Client: The target is N-acetylmuramoyl-L-alanine amidase from Atopobiaceae.

Target sequence: MNVHYSTGRFGQSISKIVIHHNVGNLTTETIYSTWQTRAASAHYQVEANGTVGQLVLDSNTAWHAGNWTINTQSIGIEHADYKDGNGQWRMTEATINSGARLVAALCLQYSLGRPQWGVNVVGHNECVSTECPASLAVGGSQHDEYITKAQEWYDKLSKI

Starting minibinder: NMTSRQLRRMIRNLSRVVRQLEGALRREYAKPASERRRRYRRRLNRDMTRVMNRMERLDAELERAEEEEARQQ

Modelled complex:
Amino acid sequence: MNVHYSTGRFGQSISKIVIHHNVGNLTTETIYSTWQTRAASAHYQVEANGTVGQLVLDSNTAWHAGNWTINTQSIGIEHADYKDGNGQWRMTEATINSGARLVAALCLQYSLGRPQWGVNVVGHNECVSTECPASLAVGGSQHDEYITKAQEWYDKLSKI
Amino acid sequence: NMTSRQLRRMIRNLSRVVRQLEGALRREYAKPASERRRRYRRRLNRDMTRVMNRMERLDAELERAEEEEARQQ
């Protein structure tokens, strides 16, 4: 990214991962273009095919949580999604697997511990009033699957 | 109801405020820790959160405005 983020972390360390959904089936290139004209960003985009793109370096503050303190202390991850036949937001299995693996890797990288929703992993809706991250939010249709998979990936990756 | 042009202008103005607040925060953290003003730093963080929140709401309005303008073509 070249705009709509802040260089550095303003004296803060990464302590938290914030989960977002795209509100659409976006690619890394598409969301990069959107953020050129919208005052927002996140560190990573997970695409429907499981491809992960990085838009903001971990060392920098992305504008994703609607809260500056949380922005300076967190990694923001966006996930491609789509509306199912009932009009509900959902993610592909590839998106969930890659997003969960990314969460696990970041928890290891920054010594955050095993992924635990409400502690080192939170939804955007736990930072500000929003529906994001929809299917991944607490009570969402894919929430339990996502956090369980992140924990499984963490256990696997921690043995390397 | 604001047009997409007006909304983009507001977002640009708020982004400039973010840059000013960033500068102020960086100047505080460039000082020795004993010289940093705790209440001022808290005010800067609070003001930054307010601007971030406002920009998020304006982005939502902008999306709706662009959709409406596209329907009118």
């Amino acid at each position: 990214m070249n705009v709509h983020y802040s260089t550095g972390r303003f004296g803060q360390s990464i302590s938290k991962i914030v989960i977002h959904h795209n509100v659409g089936n976006l690619t890394t290139e598409t969301i990069y273009s959107t953020w050129q004209t919208r005052a927002a960003s996140a560190h990573y985009q997970v695409e429907a095919n499981g491809t992960v793109g990085q838009l903001v370096l971990d060392s920098n503050t992305a504008w994703h949580a609607g809260n500056w303190t949380i922005n300076t202390q967190s990694i923001g991850i966006e996930h491609a999604d789509y509306k199912d036949g009932n009009g509900q937001w959902r993610m592909t299995e590839a998106t969930i697997n890659s997003g969960a693996r990314l969460v696990a890797a970041l928890c290891l990288q920054y010594s955050l511990g095993r992924p635990q929703w409400g502690v080192n992993v939170v939804g955007h809706n736990e930072c500000v009033s929003t529906e994001c991250p929809a299917s991944l939010a607490v009570g969402g249709s894919q929430h339990d699957e996502y956090i369980t998979k992140a924990q499984e990936w963490y256990d696997k990756l921690s043995k390397i | 109801n604001m047009t997409s042009r007006q909304l983009r202008r507001m977002i640009r103005n708020l982004s400039r405020v973010v840059r000013q607040l960033e500068g102020a925060l960086r100047r505080e953290y460039a000082k020795p820790a004993s010289e940093r003003r705790r209440r001022y730093r808290r005010r800067l963080n609070r003001d930054m959160t307010r601007v971030m929140n406002r920009m998020e709401r304006l982005d939502a309005e902008l999306e709706r405005a662009e959709e409406e303008e596209a329907r009118q073509q």

Consultant: All structures and binding outcomes here are a model's predictions, not measurements.

Client: The first candidate carries the binder mutation Arg26Asn. How does it fare?

Consultant: Arg26, on the binder's first helix, hydrogen bonds to the backbone of target Thr7 and lies against target Phe10. Asparagine is strongly disfavored by the calculation, so the parent sequence stays. The model cannot place this candidate reliably; asparagine is probably too short to make arginine's contacts.

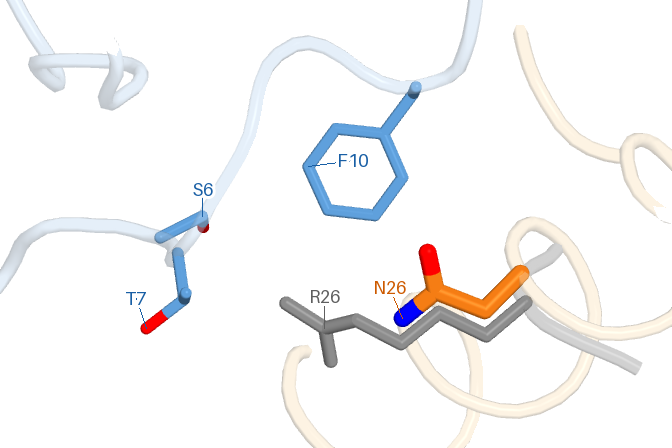
Arg26Asn, with the old side chain in gray, the new one in orange, and target Ser6, Thr7 and Phe10 in blue. Dashes in these pictures mark polar contacts in a single prediction; the discussion ignores those that don't recur across predictions.

Client: What about Met55Ile/Glu56Gly, on the second helix?

Consultant: Met55 touches target Ala39 and Trp63, while Glu56 hydrogen bonds to target His124. The pair is predicted to be neutral and is not kept. Ile55 retains only Ala39, Gly56 has no stable contact, and binder Thr49 loses target Asn67. Those lost contacts seem dispensable here, unless the mutations offset each other.

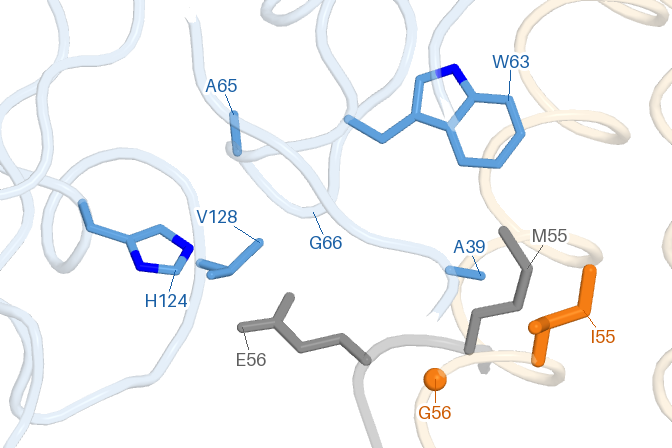
Met55Ile/Glu56Gly, with target residues including Ala39, Trp63 and His124.

Client: And Leu25Tyr?

Consultant: Leu25 sits against two aromatic target residues, Phe10 and Trp68. This candidate is expected to be a weaker binder than the parent sequence. Tyr25 keeps Phe10 but loses Trp68, and binder Met55 parts from target Trp63. Leucine's smaller, nonpolar side chain may fit against both rings in a way that a flat tyrosine cannot.

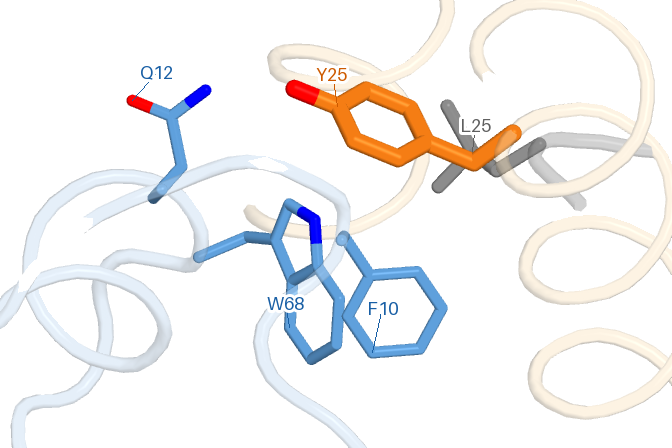
Leu25Tyr beside target Phe10, Gln12 and Trp68.

Client: How does Met48Ile compare?

Consultant: Met48 reaches target Trp68 from the second helix. Isoleucine is inferior by the score, so methionine stays. Ile48 still touches Trp68, and binder Glu22 gains a contact with that ring, so the contacts do not explain the decline.

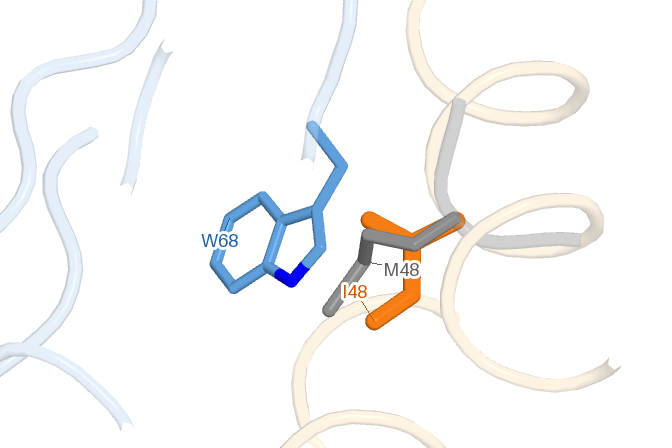
Met48Ile next to target Trp68.

Client: What happens with Arg26Phe?

Consultant: The arginine provides the hydrogen bond to target Thr7 and the packing against target Phe10. Replacing it with phenylalanine is predicted to be highly deleterious. No dependable bound arrangement emerges. A ring could in principle stack on Phe10, but it cannot donate a hydrogen bond to the backbone, which may be the decisive loss.

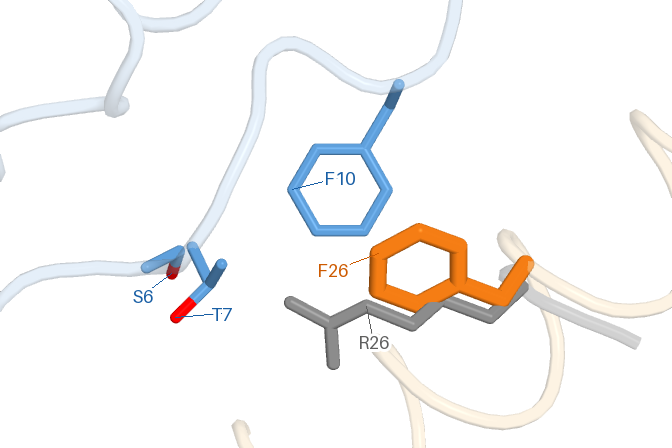
Arg26Phe with target Ser6, Thr7 and Phe10.

Client: What does Asp59Glu do?

Consultant: Asp59, on the second helix, rests against target Arg38 and hydrogen bonds to the backbone of target Ala39. Glutamate is strongly favored by the calculation, and this candidate becomes the parent sequence. Glu59 keeps both interactions, adds a salt bridge to Arg38 and packs against Ala39, which binder Met55 no longer touches. The charge is unchanged, so the likely advantage is the reach of an extra methylene group.

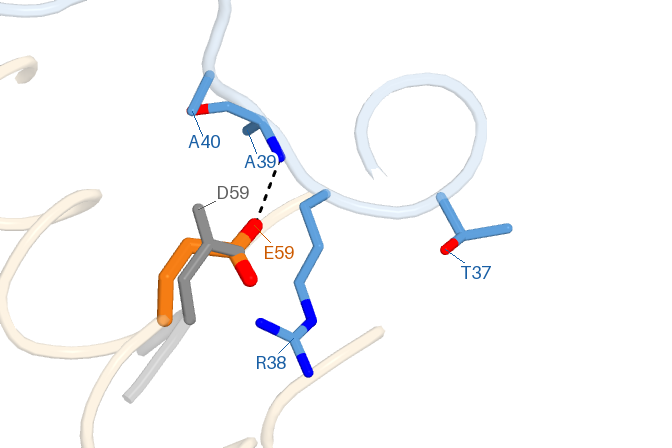
Asp59Glu alongside target Thr37, Arg38, Ala39 and Ala40.

Client: On that background, how is Ile11Val/Glu56Ser?

Consultant: Ile11 only grazes target Ala39, while Glu56 now hydrogen bonds to target His124 and the backbone of target Gly66. The calculation disfavors the pair, and it is dropped. Val11 still grazes Ala39 and binder Met55 regains it, but Ser56 has no lasting partner. The lost hydrogen bonds could matter, although Glu56 was removed at no net cost in the earlier pair, and neither mutation is tested alone.

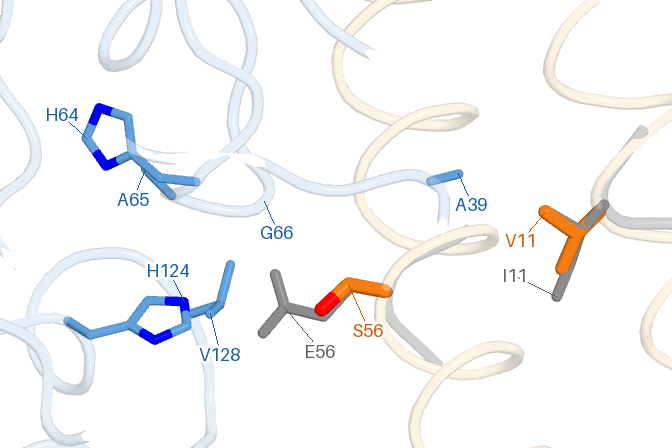
Ile11Val/Glu56Ser, with target residues including Ala39, Gly66 and His124.

Client: Where does Arg26Glu rank?

Consultant: Arg26 still engages the target's Thr7 backbone and Phe10 ring. By the score, glutamate is far inferior. Glu26 keeps the Phe10 contact without the Thr7 hydrogen bond, and binder Glu56 loses its bond to target Gly66. Together with asparagine and phenylalanine, this suggests that the position needs both length and a hydrogen bond donor, and each substitute lacks at least one.

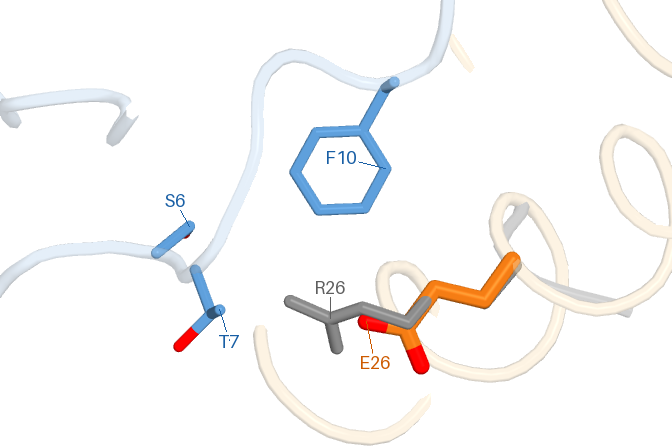
Arg26Glu near target Ser6, Thr7 and Phe10.

Client: What about Arg41Ile/Met52Ile?

Consultant: Arg41 has no persistent contact with the target, whereas Met52 lies against target Trp63, Gly66 and Trp68. The combination is predicted to be beneficial, and both mutations enter the parent sequence. Ile41 also lacks a steady partner, and Ile52 keeps both tryptophans while releasing Gly66, whose backbone now hydrogen bonds to binder Asn53. Binder Met55 trades Trp63 for target Ala39, and binder Arg19 loses target Tyr5 and Trp63. A compact isoleucine may let this target loop settle differently, but the credit cannot be divided between the mutations.

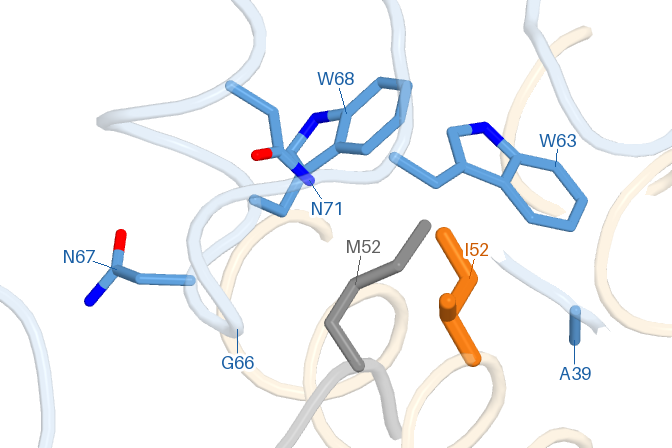
Met52Ile, with target residues including Trp63, Gly66 and Trp68.

Client: How does Glu22Asp/Asn53Asp come out?

Consultant: Glu22 hydrogen bonds to target Ser6 and touches target Phe10, and Asn53 has that bond to the target's Gly66 backbone. This candidate is expected to be a much weaker binder and is set aside. Its position on the target is too uncertain to read contacts from. Asp22 may fall short of Ser6, and Asp53 lacks asparagine's amide donor; either or both could be responsible.

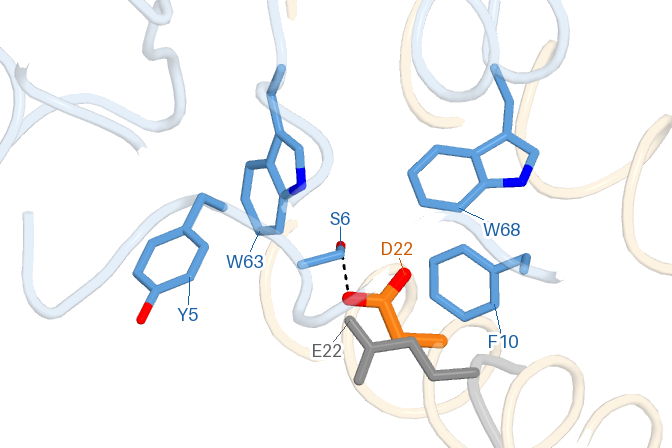
Glu22Asp, with target residues including Ser6 and Phe10.

Client: And Glu59Tyr?

Consultant: In the current parent sequence, Glu59 contacts target Arg38 and Ala39 and hydrogen bonds to the Ala39 backbone. Tyrosine is superior by the score and is carried forward. It spreads across target His4, Thr37, Arg38 and Ala39 and hydrogen bonds to His4. Binder Glu56 takes over the Ala39 backbone bond and lies along Arg38 in a salt bridge, while binder Glu63 loses its own bridge to Arg38. The ring probably helps by covering more surface while a nearby acid supplies the polar interactions.

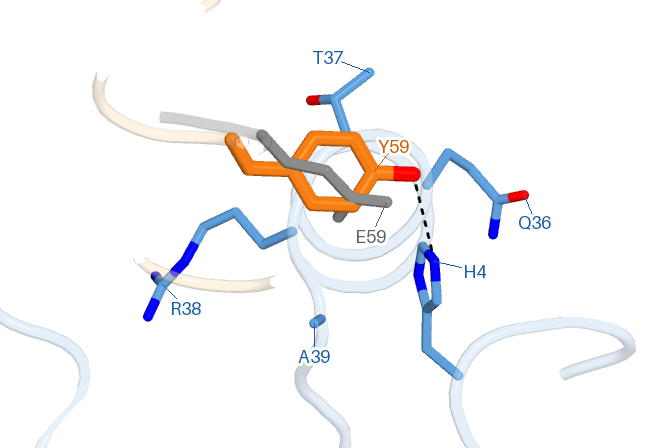
Glu59Tyr with target His4, Gln36, Thr37, Arg38 and Ala39.

Client: What is the prediction for Ile52Leu/Tyr59Glu?

Consultant: Ile52 touches target Trp63 and Trp68, and Tyr59 covers target His4 and Thr37 through Ala39. The pair is predicted to be deleterious. Leu52 keeps both tryptophans, but Glu59 gives up His4 and Thr37. It reclaims the Ala39 backbone bond from binder Glu56, which also loses target Arg38. Binder Glu63 bridges to Arg38 again, and binder Asn53 gains packing against target Gly66. Undoing the tyrosine plausibly explains the decline, leaving leucine's own effect unclear.

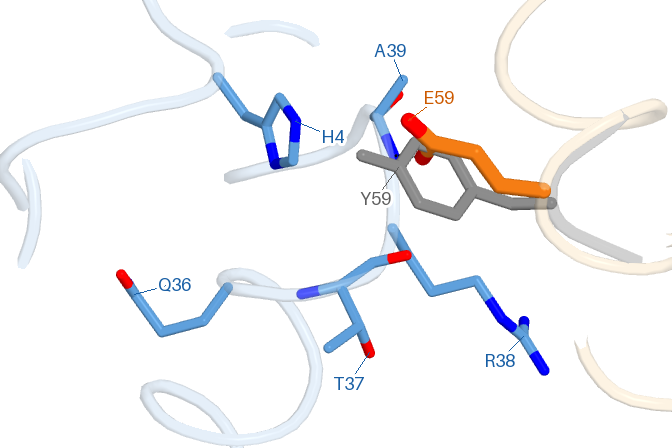
Tyr59Glu, with target residues including His4, Arg38 and Ala39.

Client: How about Met55Trp?

Consultant: Met55 now touches only target Ala39. Tryptophan is disfavored by the calculation, so it is not adopted. It keeps Ala39 and adds target His4 and Trp63, so the contacts alone do not account for the result. Its bulk may crowd the region where binder Tyr59 sits; touching more of the target need not mean fitting it better.

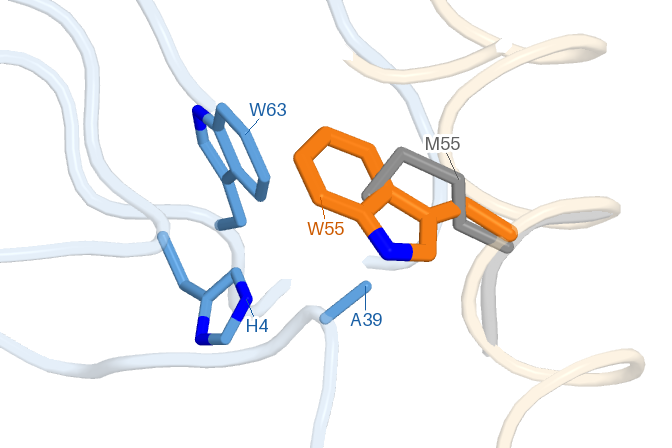
Met55Trp beside target His4, Ala39 and Trp63.

Client: What comes of Asn45Glu/Tyr59Glu?

Consultant: Asn45 both packs against and hydrogen bonds to target Trp68, while Tyr59 spans the target patch around His4 and Arg38. This candidate is inferior to the parent sequence by the score. Glu45 still touches Trp68 but bonds to target Thr69 instead. Glu59 hydrogen bonds to His4 and the target's Ala39 backbone, yet covers less surface. Binder Glu56 again loses Arg38 and Ala39 as binder Glu63 regains its salt bridge. Losing the ring is the likely cost, and the effect at position 45 is not isolated.

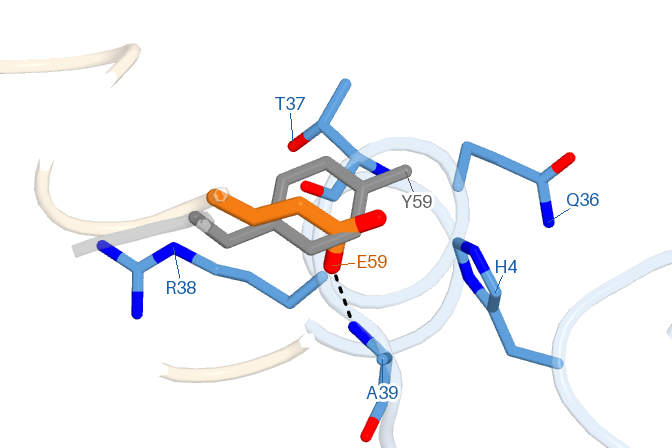
Tyr59Glu near target His4, Gln36, Thr37, Arg38 and Ala39.

Client: How does Tyr29Met/Met48Val fare?

Consultant: Tyr29 lies over target Phe10 and Gly11 and hydrogen bonds to target Gln12; Met48 touches target Trp68. The score is essentially unchanged, and the parent sequence stays. Met29 merely brushes Phe10 and Gly11, without the Gln12 bond, while Val48 keeps Trp68. That bond may be dispensable, though the contacts do not show why this pair is tolerated when Met48Ile alone is not.

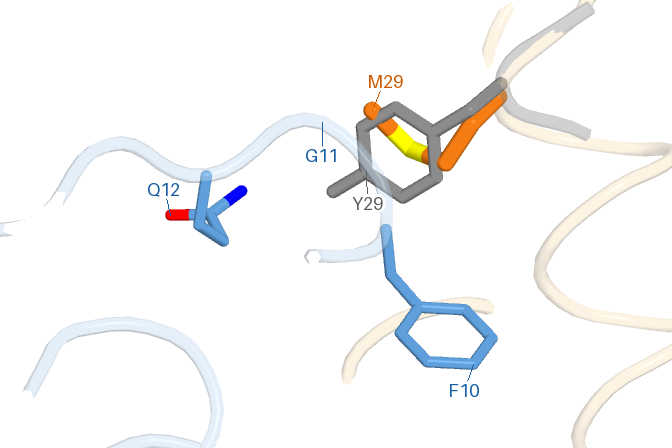
Tyr29Met with target Phe10, Gly11 and Gln12.

Client: And Met55Ser?

Consultant: Met55 rests against target Ala39. Serine is predicted to be neutral and is not carried forward. Ser55 makes only glancing contact with Ala39. Alongside the isoleucine and tryptophan candidates, this suggests that the position contributes little but has limited room.

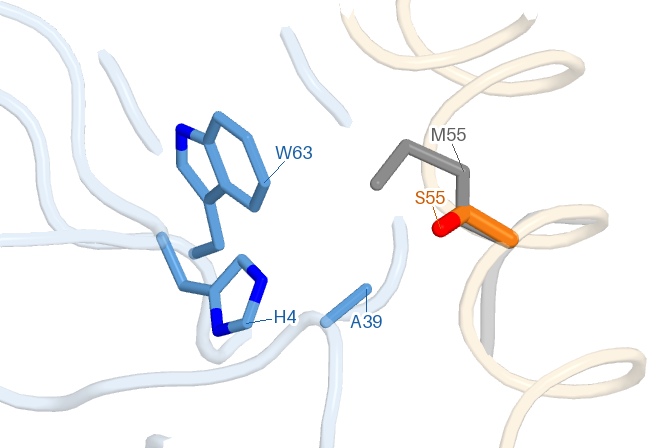
Met55Ser alongside target His4, Ala39 and Trp63.

Client: Which candidate ranks highest overall?

Consultant: The one carrying Arg41Ile/Met52Ile/Asp59Tyr relative to the start. It is expected to be a much stronger binder than the starting design, and its interface is modelled with confidence.

Its sequence: NMTSRQLRRMIRNLSRVVRQLEGALRREYAKPASERRRRYIRRLNRDMTRVINRMERLYAELERAEEEEARQQ

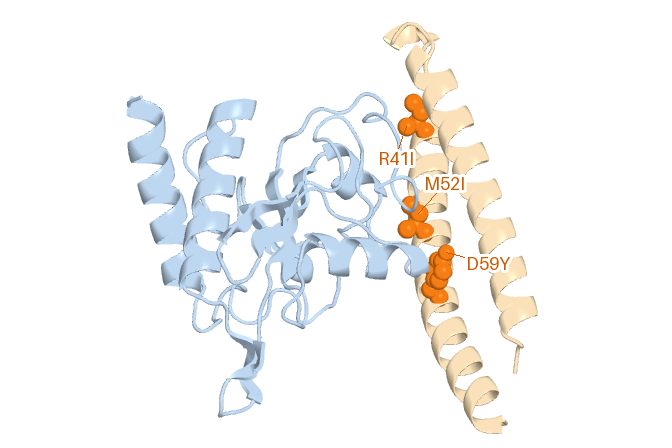
The whole final complex, with the target in pale blue, the binder in pale orange and the side chains that differ from the start as orange spheres.

Client: So what does this target want from a binder?

Consultant: The predictions favor two helices that cover the target's Phe10, Trp63 and Trp68 with nonpolar side chains: binder Val18, Leu25, Met48 and Ile52. Around these, they favor polar groups that reach the target's loops. The clearest case is binder Arg26, a long donor to the target's Thr7 backbone. Binder Glu22 and Asn53, bonded to target Ser6 and Gly66 respectively, are supported only as a pair, while binder Asn45 and Thr49 hydrogen bond to Trp68. At binder position 59, reach and coverage appear to count: tyrosine ranks above glutamate, and glutamate far above aspartate. With tyrosine there, binder Glu56 pairs with target Arg38.

The calculation argues against replacing binder Arg26, putting aspartate at both 22 and 53, placing isoleucine at 48, or introducing tyrosine at 25 or tryptophan at 55, where a small side chain does about as well as methionine.